The starting design was a 64-residue minibinder that lay against its target with one strand and one helix. The target was a non-specific serine/threonine protein kinase from Pentapetalae, and the sequence used may be a single domain of it.

Target sequence: MSSLQEVKLSNNQLRFDISKIKLPSELSSLDLHGNLLIGSLTTIINSMTSSSSEVIDVSNNYISGHIPEFVEGSSLKVLNLGSNNISGSIPDSISNLIELEMLDISRNHIMGKIPSSLGQLQKLQWLDVSINEITGQIPGSLSQITNLKHASFRANRLCGEIPQTRPFNIFPPVAYAHNLCLCGKPLGPCKG

Starting design: GSNGKLFTLEVHLTGKRVDVFLKVPQKGKPERIYTVIVNADDFKDDLEWFQWQLDWAEELIKLL

Co-folded model of the target and the binder:
Amino acid sequence: MSSLQEVKLSNNQLRFDISKIKLPSELSSLDLHGNLLIGSLTTIINSMTSSSSEVIDVSNNYISGHIPEFVEGSSLKVLNLGSNNISGSIPDSISNLIELEMLDISRNHIMGKIPSSLGQLQKLQWLDVSINEITGQIPGSLSQITNLKHASFRANRLCGEIPQTRPFNIFPPVAYAHNLCLCGKPLGPCKG
Amino acid sequence: GSNGKLFTLEVHLTGKRVDVFLKVPQKGKPERIYTVIVNADDFKDDLEWFQWQLDWAEELIKLL
């Protein structure tokens, strides 16, 4: 049976609770960015990570709650949750998104530490955690993500030494700006 | 035919006008686009027309 595989309703001033939607089976791509959507992520995440879905973009809405746990077996390549009202922490199970190429959780109220398991996302090319309330250090394990083309940790509460491998030590200083006490290249040396 | 085909649903809301486009790939041809236009005021809320347009697209796909 044929099924709907892509849904694009971006920039439409839609206003409803996303926890109440029923998505088509086998949906590959959901793009609802730039609306007035509210509610929490659990329904969309559970629906799309239990299928062959590759793209979730719900950025620039008013979505709240926390990032739910991720199950194994996801085909997800793009997860864009940027510019919402999301809180809580990044779950350790983020590493279950082994195909992930793009993670954007910027401009939210995310707290806690960056999990070391994030370093297991070998296909990641884009990482944006900027403008949140994230604490602790940038984990050394992120050095394993050698294919990153873009990363931003800007405007958090991070401290400690930036991973001293490429590309982290050659990203521009702006990628690390407005944190408590990050040090090491591209910033000034750590004082001990 | 469903296998290997990518059916895309796009929606544009302009004021109260909802333009719904179901884009159907064609082998060796430009895609075929099926259109329906509705008024958002004919629905209780945005969730109702959101679910309606998904249902419309899935029903149309069954006929293709």

All the structures and binding effects described here were computed, and none was measured.

The binder's first strand and the loop before it ran alongside the target's short strand at Glu6 to Lys8. Binder Phe7, Leu9 and Val11 made backbone hydrogen bonds along this stretch, and binder Glu10 formed a salt bridge with target Lys8. The helix, with contacts from Asp46 to Ile61, covered a largely nonpolar surface that included target Leu4, Val7, Leu9, Leu14, Phe16, Ile21 and Pro24. Each edit was made on the running best and compared with it, beginning with the starting design.

Leu22Pro was expected to hurt binding. Leu22, in the binder's second strand, had only grazed target Leu4, yet with proline the complex could not be modelled with confidence. Proline lacks the backbone NH that strands use to pair, so the damage probably lay in the binder's own sheet.

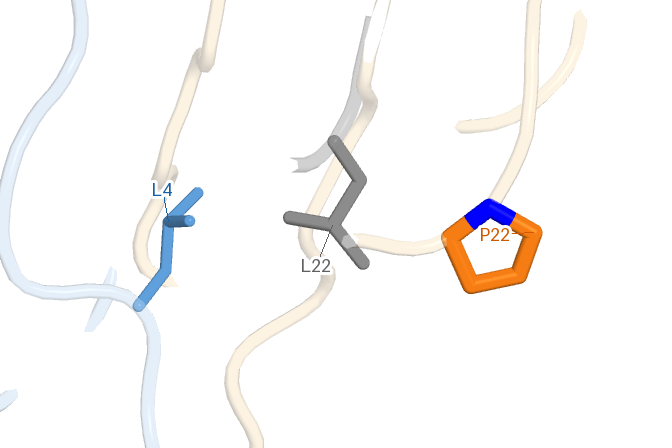
Leu22Pro near target Leu4, with the variant laid onto the earlier design's pose, the old side chain in gray, the new one in orange and the target in blue. Each close-up shows one of several predicted models, with close polar atoms joined by dashes; the text counts only contacts that most of the models share.

With Phe50His, predicted affinity decreased sharply. Phe50, on the binder's helix, had nestled against target Leu9, Phe16 and Ile21, and the histidine design had no reliable placement. Histidine keeps a flat ring but is smaller and polar. Burying its nitrogens among nonpolar groups would cost their hydrogen bonds to water, a likely reason for the loss.

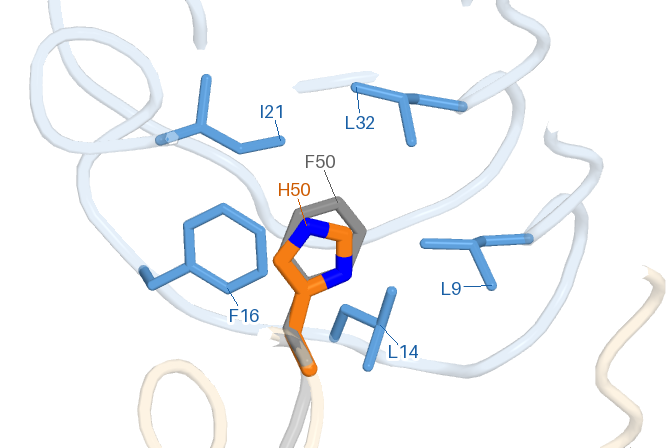
Phe50His with target Leu9, Leu14, Phe16, Ile21 and Leu32.

Ser2Ile gave a design expected to be a stronger binder, and it became the running best. Serine, in the binder's opening loop, had brushed target Gln5, while isoleucine made no lasting contact. The gains came elsewhere: binder Phe7 added a backbone hydrogen bond to target Gln5, binder Thr8 met target Lys8, and binder Glu58 hydrogen-bonded to the backbone of target Leu4. Any benefit therefore seemed indirect, perhaps a small change in how the binder settled.

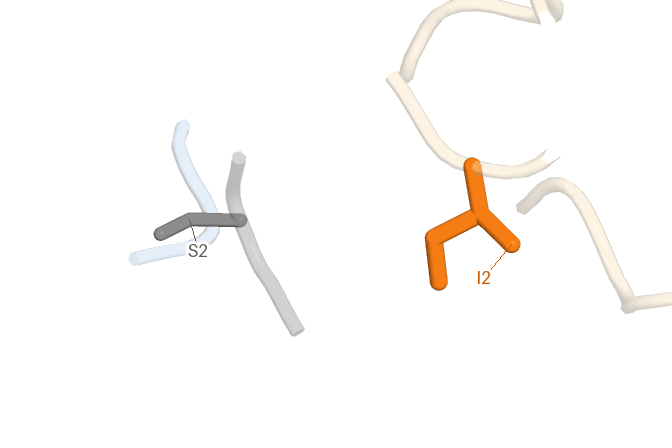
Ser2Ile, with the old binder laid onto the new pose and no target residue close enough to draw.

Predicted affinity decreased with Leu47Arg. This helix position had rested against target Phe16, Lys20 and Ile21. Arginine kept Phe16 and Lys20 and hydrogen-bonded to the Lys20 backbone, but let go of Ile21. Binder Phe50 gained target Leu14, while binder Thr8 lost target Lys8 and binder Val11 lost its hydrogen bond to target Asn12. A positive charge beside a lysine, at the edge of a nonpolar patch, may have cost more than the new bond returned.

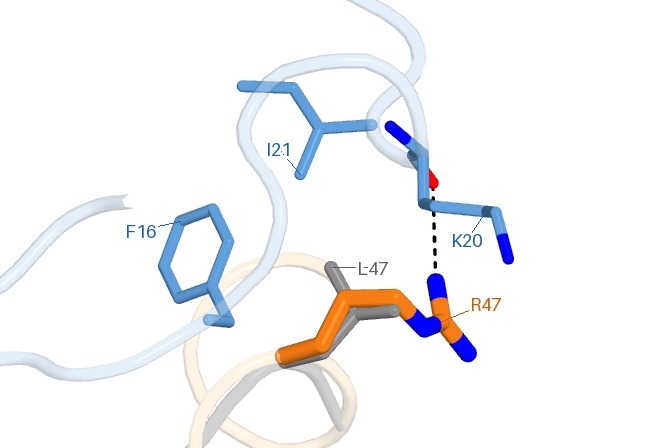
Leu47Arg with target Phe16, Lys20 and Ile21.

The Leu22Ile design was expected to be a weaker binder. The faint touch on target Leu4 faded, and binder Phe7 lost a hydrogen bond to target Gln5. Binder Thr8 and Phe50 also parted from target Lys8 and Leu32, respectively. Isoleucine is as nonpolar as leucine and suits strands well, but it branches closer to the backbone. Together with the proline result, this suggested that leucine's particular shape supported the binder's fold.

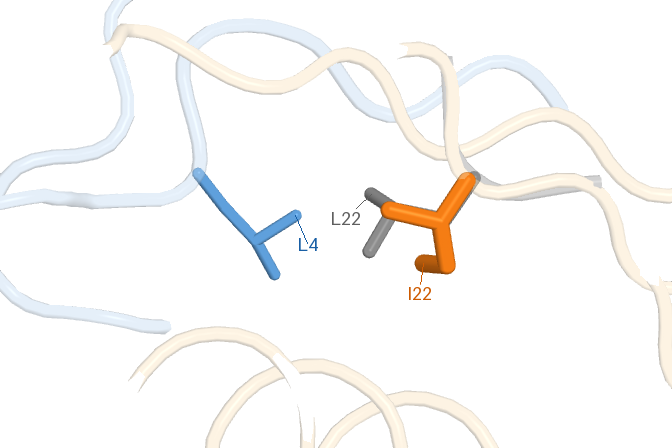
Leu22Ile near target Leu4.

Ile61His was expected to hurt badly. Near the end of the binder's helix, isoleucine had lain against target Ser2, Ser3 and Leu4, and with histidine no dependable complex emerged. A rigid, polar ring was presumably a poor substitute for a compact hydrocarbon beside that leucine.

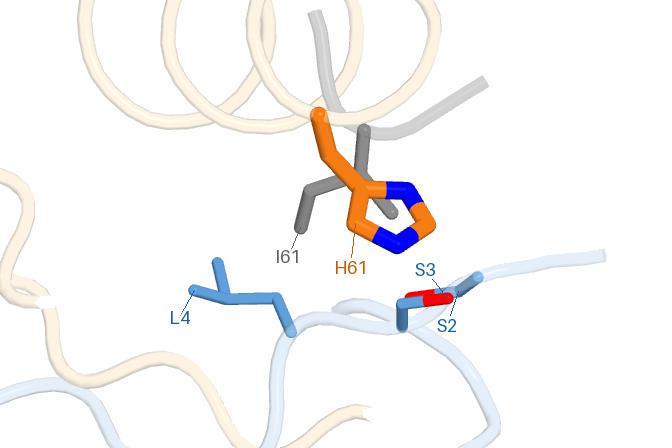
Ile61His with target Ser2, Ser3 and Leu4.

Glu58Arg brought a large decrease in predicted affinity. The glutamate, on the binder's helix, had hydrogen-bonded to the backbone of target Leu4, whereas the arginine design could not be placed with any certainty. A carboxylate can accept a hydrogen bond from a backbone NH, and arginine's side chain is a donor. That mismatch may explain the result, although length and charge changed too.

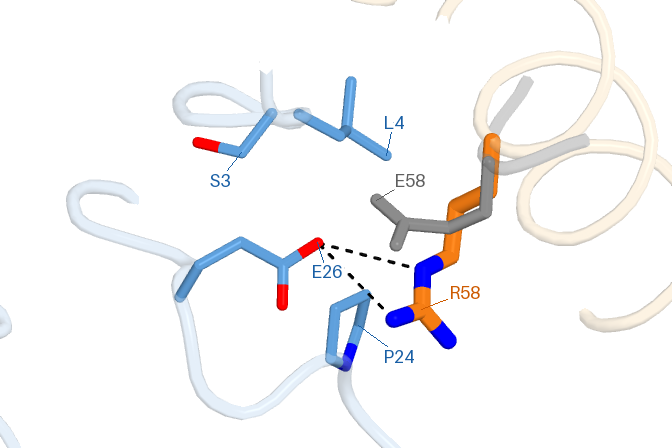
Glu58Arg with target Ser3, Leu4, Pro24 and Glu26.

Leu13Lys was expected to help, and it joined Ser2Ile in the running best. Both residues, in the binder's first strand, leaned on target Asn12 and made a backbone hydrogen bond to it, so the contacts did not explain the gain. Lysine may simply have suited a polar neighborhood, offering a hydrocarbon stem for contact and a charged tip for water.

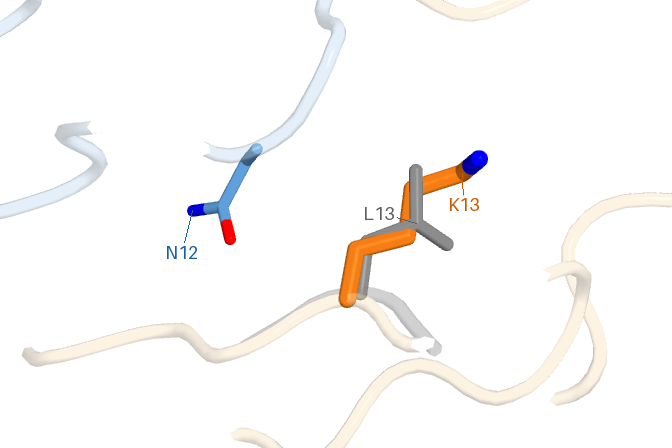
Leu13Lys with target Asn12.

Predicted affinity increased with Trp49Leu, which was carried forward in the running best. The tryptophan on the binder's helix had pressed against target Leu9 and Leu14, while leucine only skimmed Leu14. Farther along the helix, however, binder Ala57 and Glu58 both came into contact with target Leu4. Removing the bulky ring may have let the helix seat better as a whole, a reminder that a side chain can touch the target without being the best choice for its position.

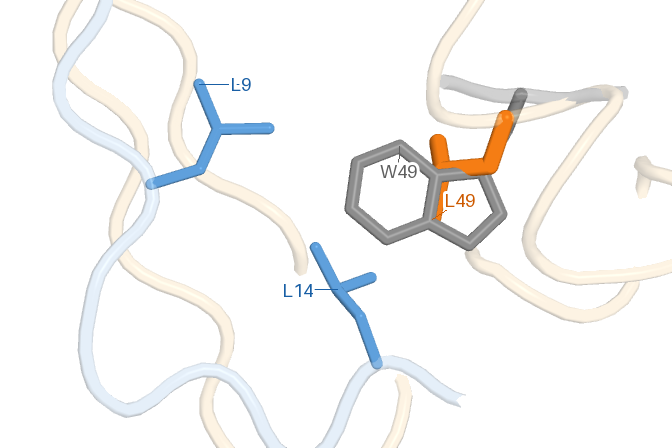
Trp49Leu with target Leu9 and Leu14.

Lys5Thr left predicted affinity about the same, and the running best stood. Lysine, in the binder's opening loop, had made only glancing contact with target Gln5, and threonine made none that persisted. Neither the long side chain nor its charge appeared to contribute much.

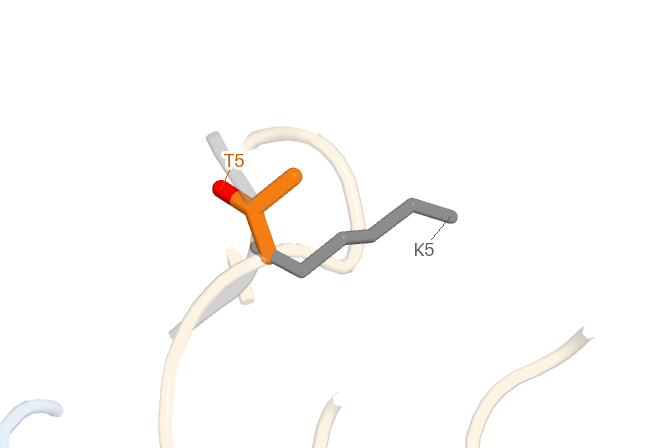
Lys5Thr, with no target residue close enough to draw.

Gly1Glu was expected to make little difference and was not kept. The binder's first residue brushed target Gln5 in both designs. Chain ends are often mobile and surrounded by water, which may be why an added charge was so easily accommodated.

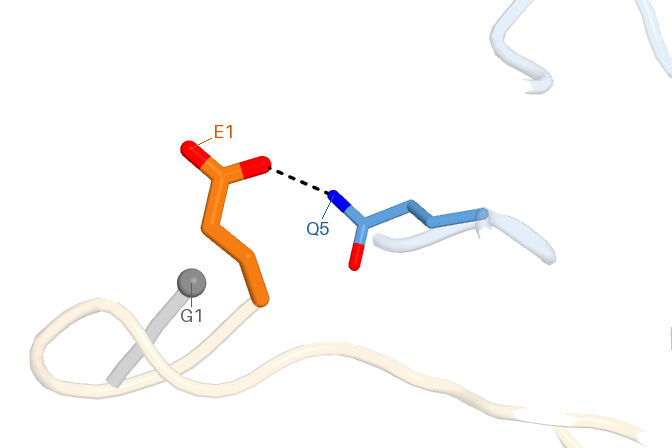
Gly1Glu near target Gln5.

The His12Ile design was expected to bind about as well as the running best, which stayed in place. Although position 12 belonged to the binder's first strand, histidine and isoleucine alike hardly reached target Asn12. Trading a polar ring for a branched hydrocarbon thus changed little at the interface.

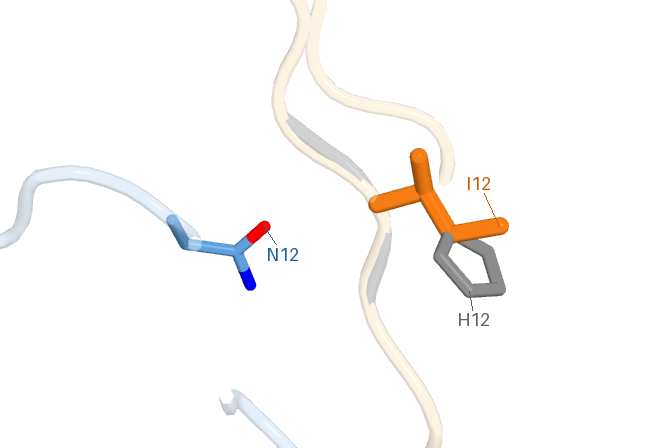
His12Ile near target Asn12.

With Gln51Arg, predicted affinity was essentially unchanged, and glutamine was retained. On the binder's helix, glutamine had lain against target Lys22 and hydrogen-bonded to its backbone. Arginine gave up both interactions and bonded to the backbone of target Lys20 instead. Both side chains can donate to a backbone carbonyl, so the exchange was plausibly an even one.

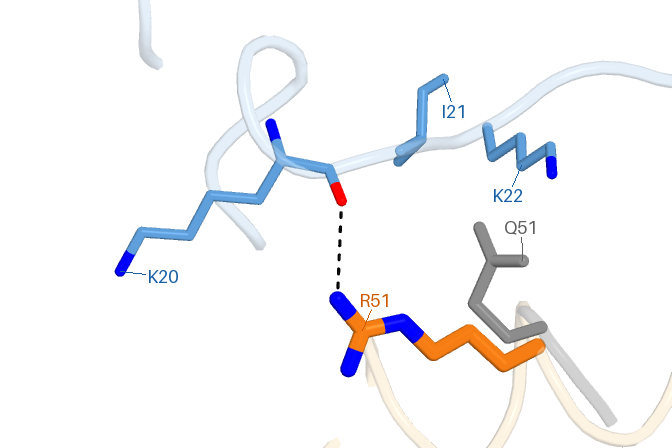
Gln51Arg with target Lys20, Ile21 and Lys22.

Leu47Tyr was expected neither to help nor to hurt appreciably, and it was set aside. In the running best, this helix leucine touched target Phe16 and Lys20. Tyrosine kept only Phe16, and binder Gln51 no longer rested against target Lys22. An aromatic ring beside Phe16 may have made up for those losses. Taken with the earlier arginine, the result suggested that this position tolerated bulk better than positive charge.

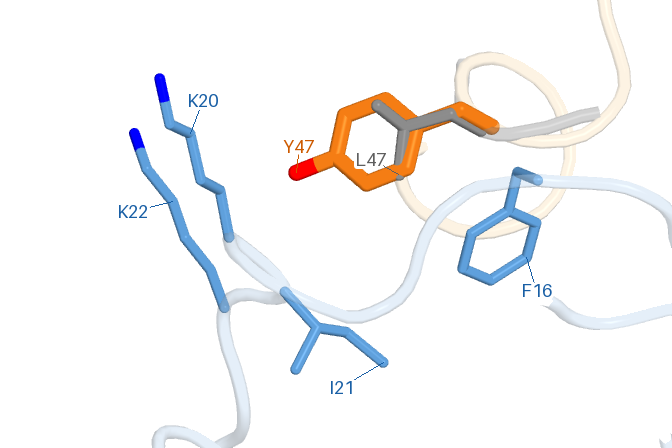
Leu47Tyr with target Phe16, Lys20, Ile21 and Lys22.

His12Asn produced no clear change in predicted affinity, so histidine stayed. Asparagine, like histidine, merely grazed target Asn12. With a ring, a hydrocarbon and a small amide all faring alike, this strand position appeared to matter little to the target.

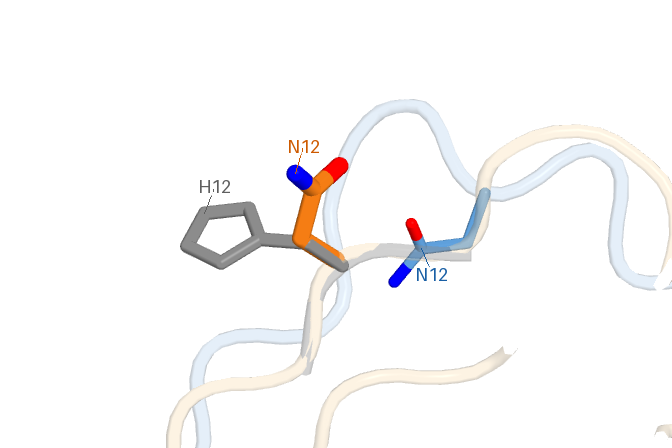
His12Asn near target Asn12.

The Leu54Asn design was expected to be a much weaker binder. Leucine, in the middle of the binder's helix, had fitted against target Val7, Leu23 and Pro24. Asparagine made only faint contact with target Leu4, Val7, Lys22 and Pro24. The loss also spread along the helix, as binder Leu47 left target Lys20 and binder Gln51 lost both its hydrogen bond and its packing with target Lys22. A short, polar side chain with a poor tendency to form helices had probably removed a hydrophobic anchor.

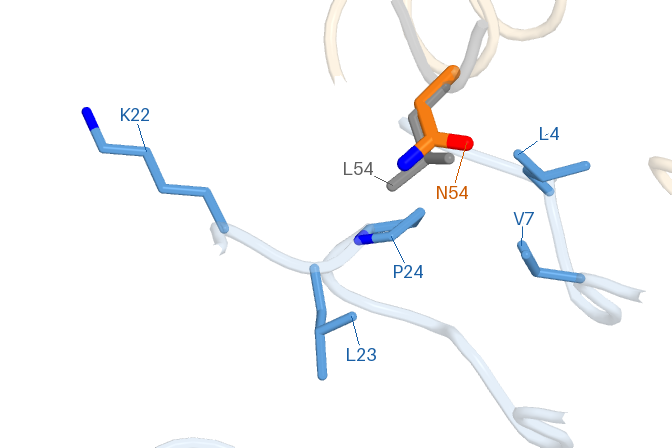
Leu54Asn with target Leu4, Val7, Lys22, Leu23 and Pro24.

Predicted affinity held roughly level with Val11Leu, and the running best kept valine. In the binder's first strand, leucine preserved the backbone hydrogen bonds to target Lys8 and Asn12 and the contact with target Leu9, and it also leaned on Asn12. Binder Phe50 gained target Leu23, but binder Glu58 lost its hydrogen bond and packing with target Leu4. The gains and losses seemed to cancel.

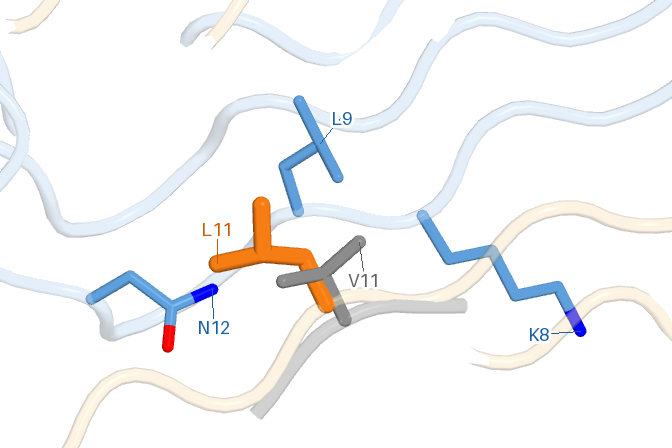
Val11Leu with target Lys8, Leu9 and Asn12.

Leu9Gln was expected to hurt and was not adopted. Glutamine kept this strand position's backbone hydrogen bonds to target Glu6 and Lys8 and its contact with target Leu4. Binder Phe50 even gained target Leu23, and binder Gln53 gained target Leu9. The contacts alone therefore did not account for the decrease. One possible cause was the cost of shielding a polar amide from water beside target Leu4.

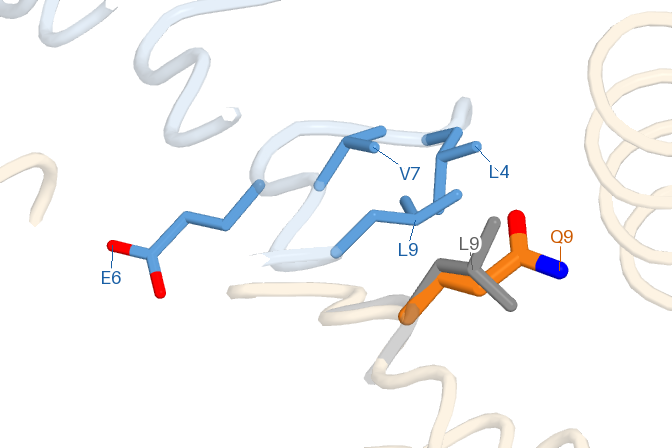
Leu9Gln with target Leu4, Glu6, Val7 and Leu9.

The best design overall carried Ser2Ile + Leu13Lys + Trp49Leu. It was expected to be a much stronger binder than the starting design, and its interface was modelled with confidence.

Final design: GINGKLFTLEVHKTGKRVDVFLKVPQKGKPERIYTVIVNADDFKDDLELFQWQLDWAEELIKLL

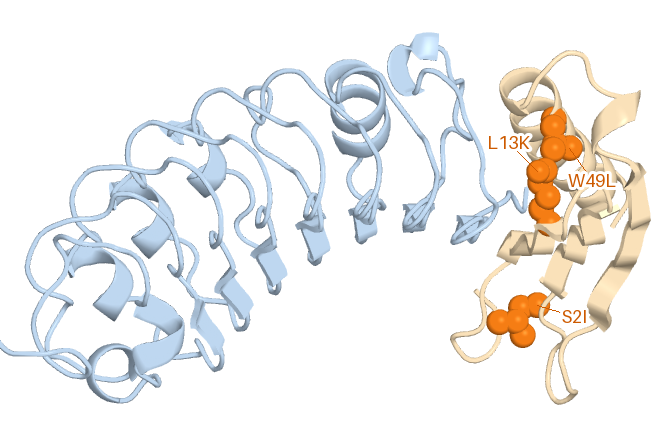
The whole final complex, with the target in pale blue, the binder in pale orange and the side chains that differ from the start as orange spheres.

For this target, the predictions favored a binder that paired a strand with target Glu6 to Lys8 and laid a helix over the neighboring nonpolar surface. Binder Phe7, Leu9 and Val11 supplied the backbone pairing, with a nonpolar side chain preferred at position 9 and either valine or leucine accepted at 11. On the helix, the favored anchors were an aromatic Phe50 against target Leu9, Phe16 and Ile21, an aliphatic Leu54 against target Val7, Leu23 and Pro24, and Ile61 beside target Leu4. Binder Glu58 offered a hydrogen-bond acceptor to the backbone of that same leucine.

Around this core, the predictions favored leucine over tryptophan at binder position 49, lysine over leucine at 13 and isoleucine over serine at 2, though none of these worked through an evident new contact of its own. Position 47 accepted leucine or tyrosine, position 51 accepted either hydrogen-bond donor tried, and positions 1, 5 and 12 tolerated the changes made there. The predictions argued against polar replacements at binder positions 9, 50, 54 and 61, against arginine at 47 or 58, and against disturbing Leu22, which mattered even though it scarcely reached the target.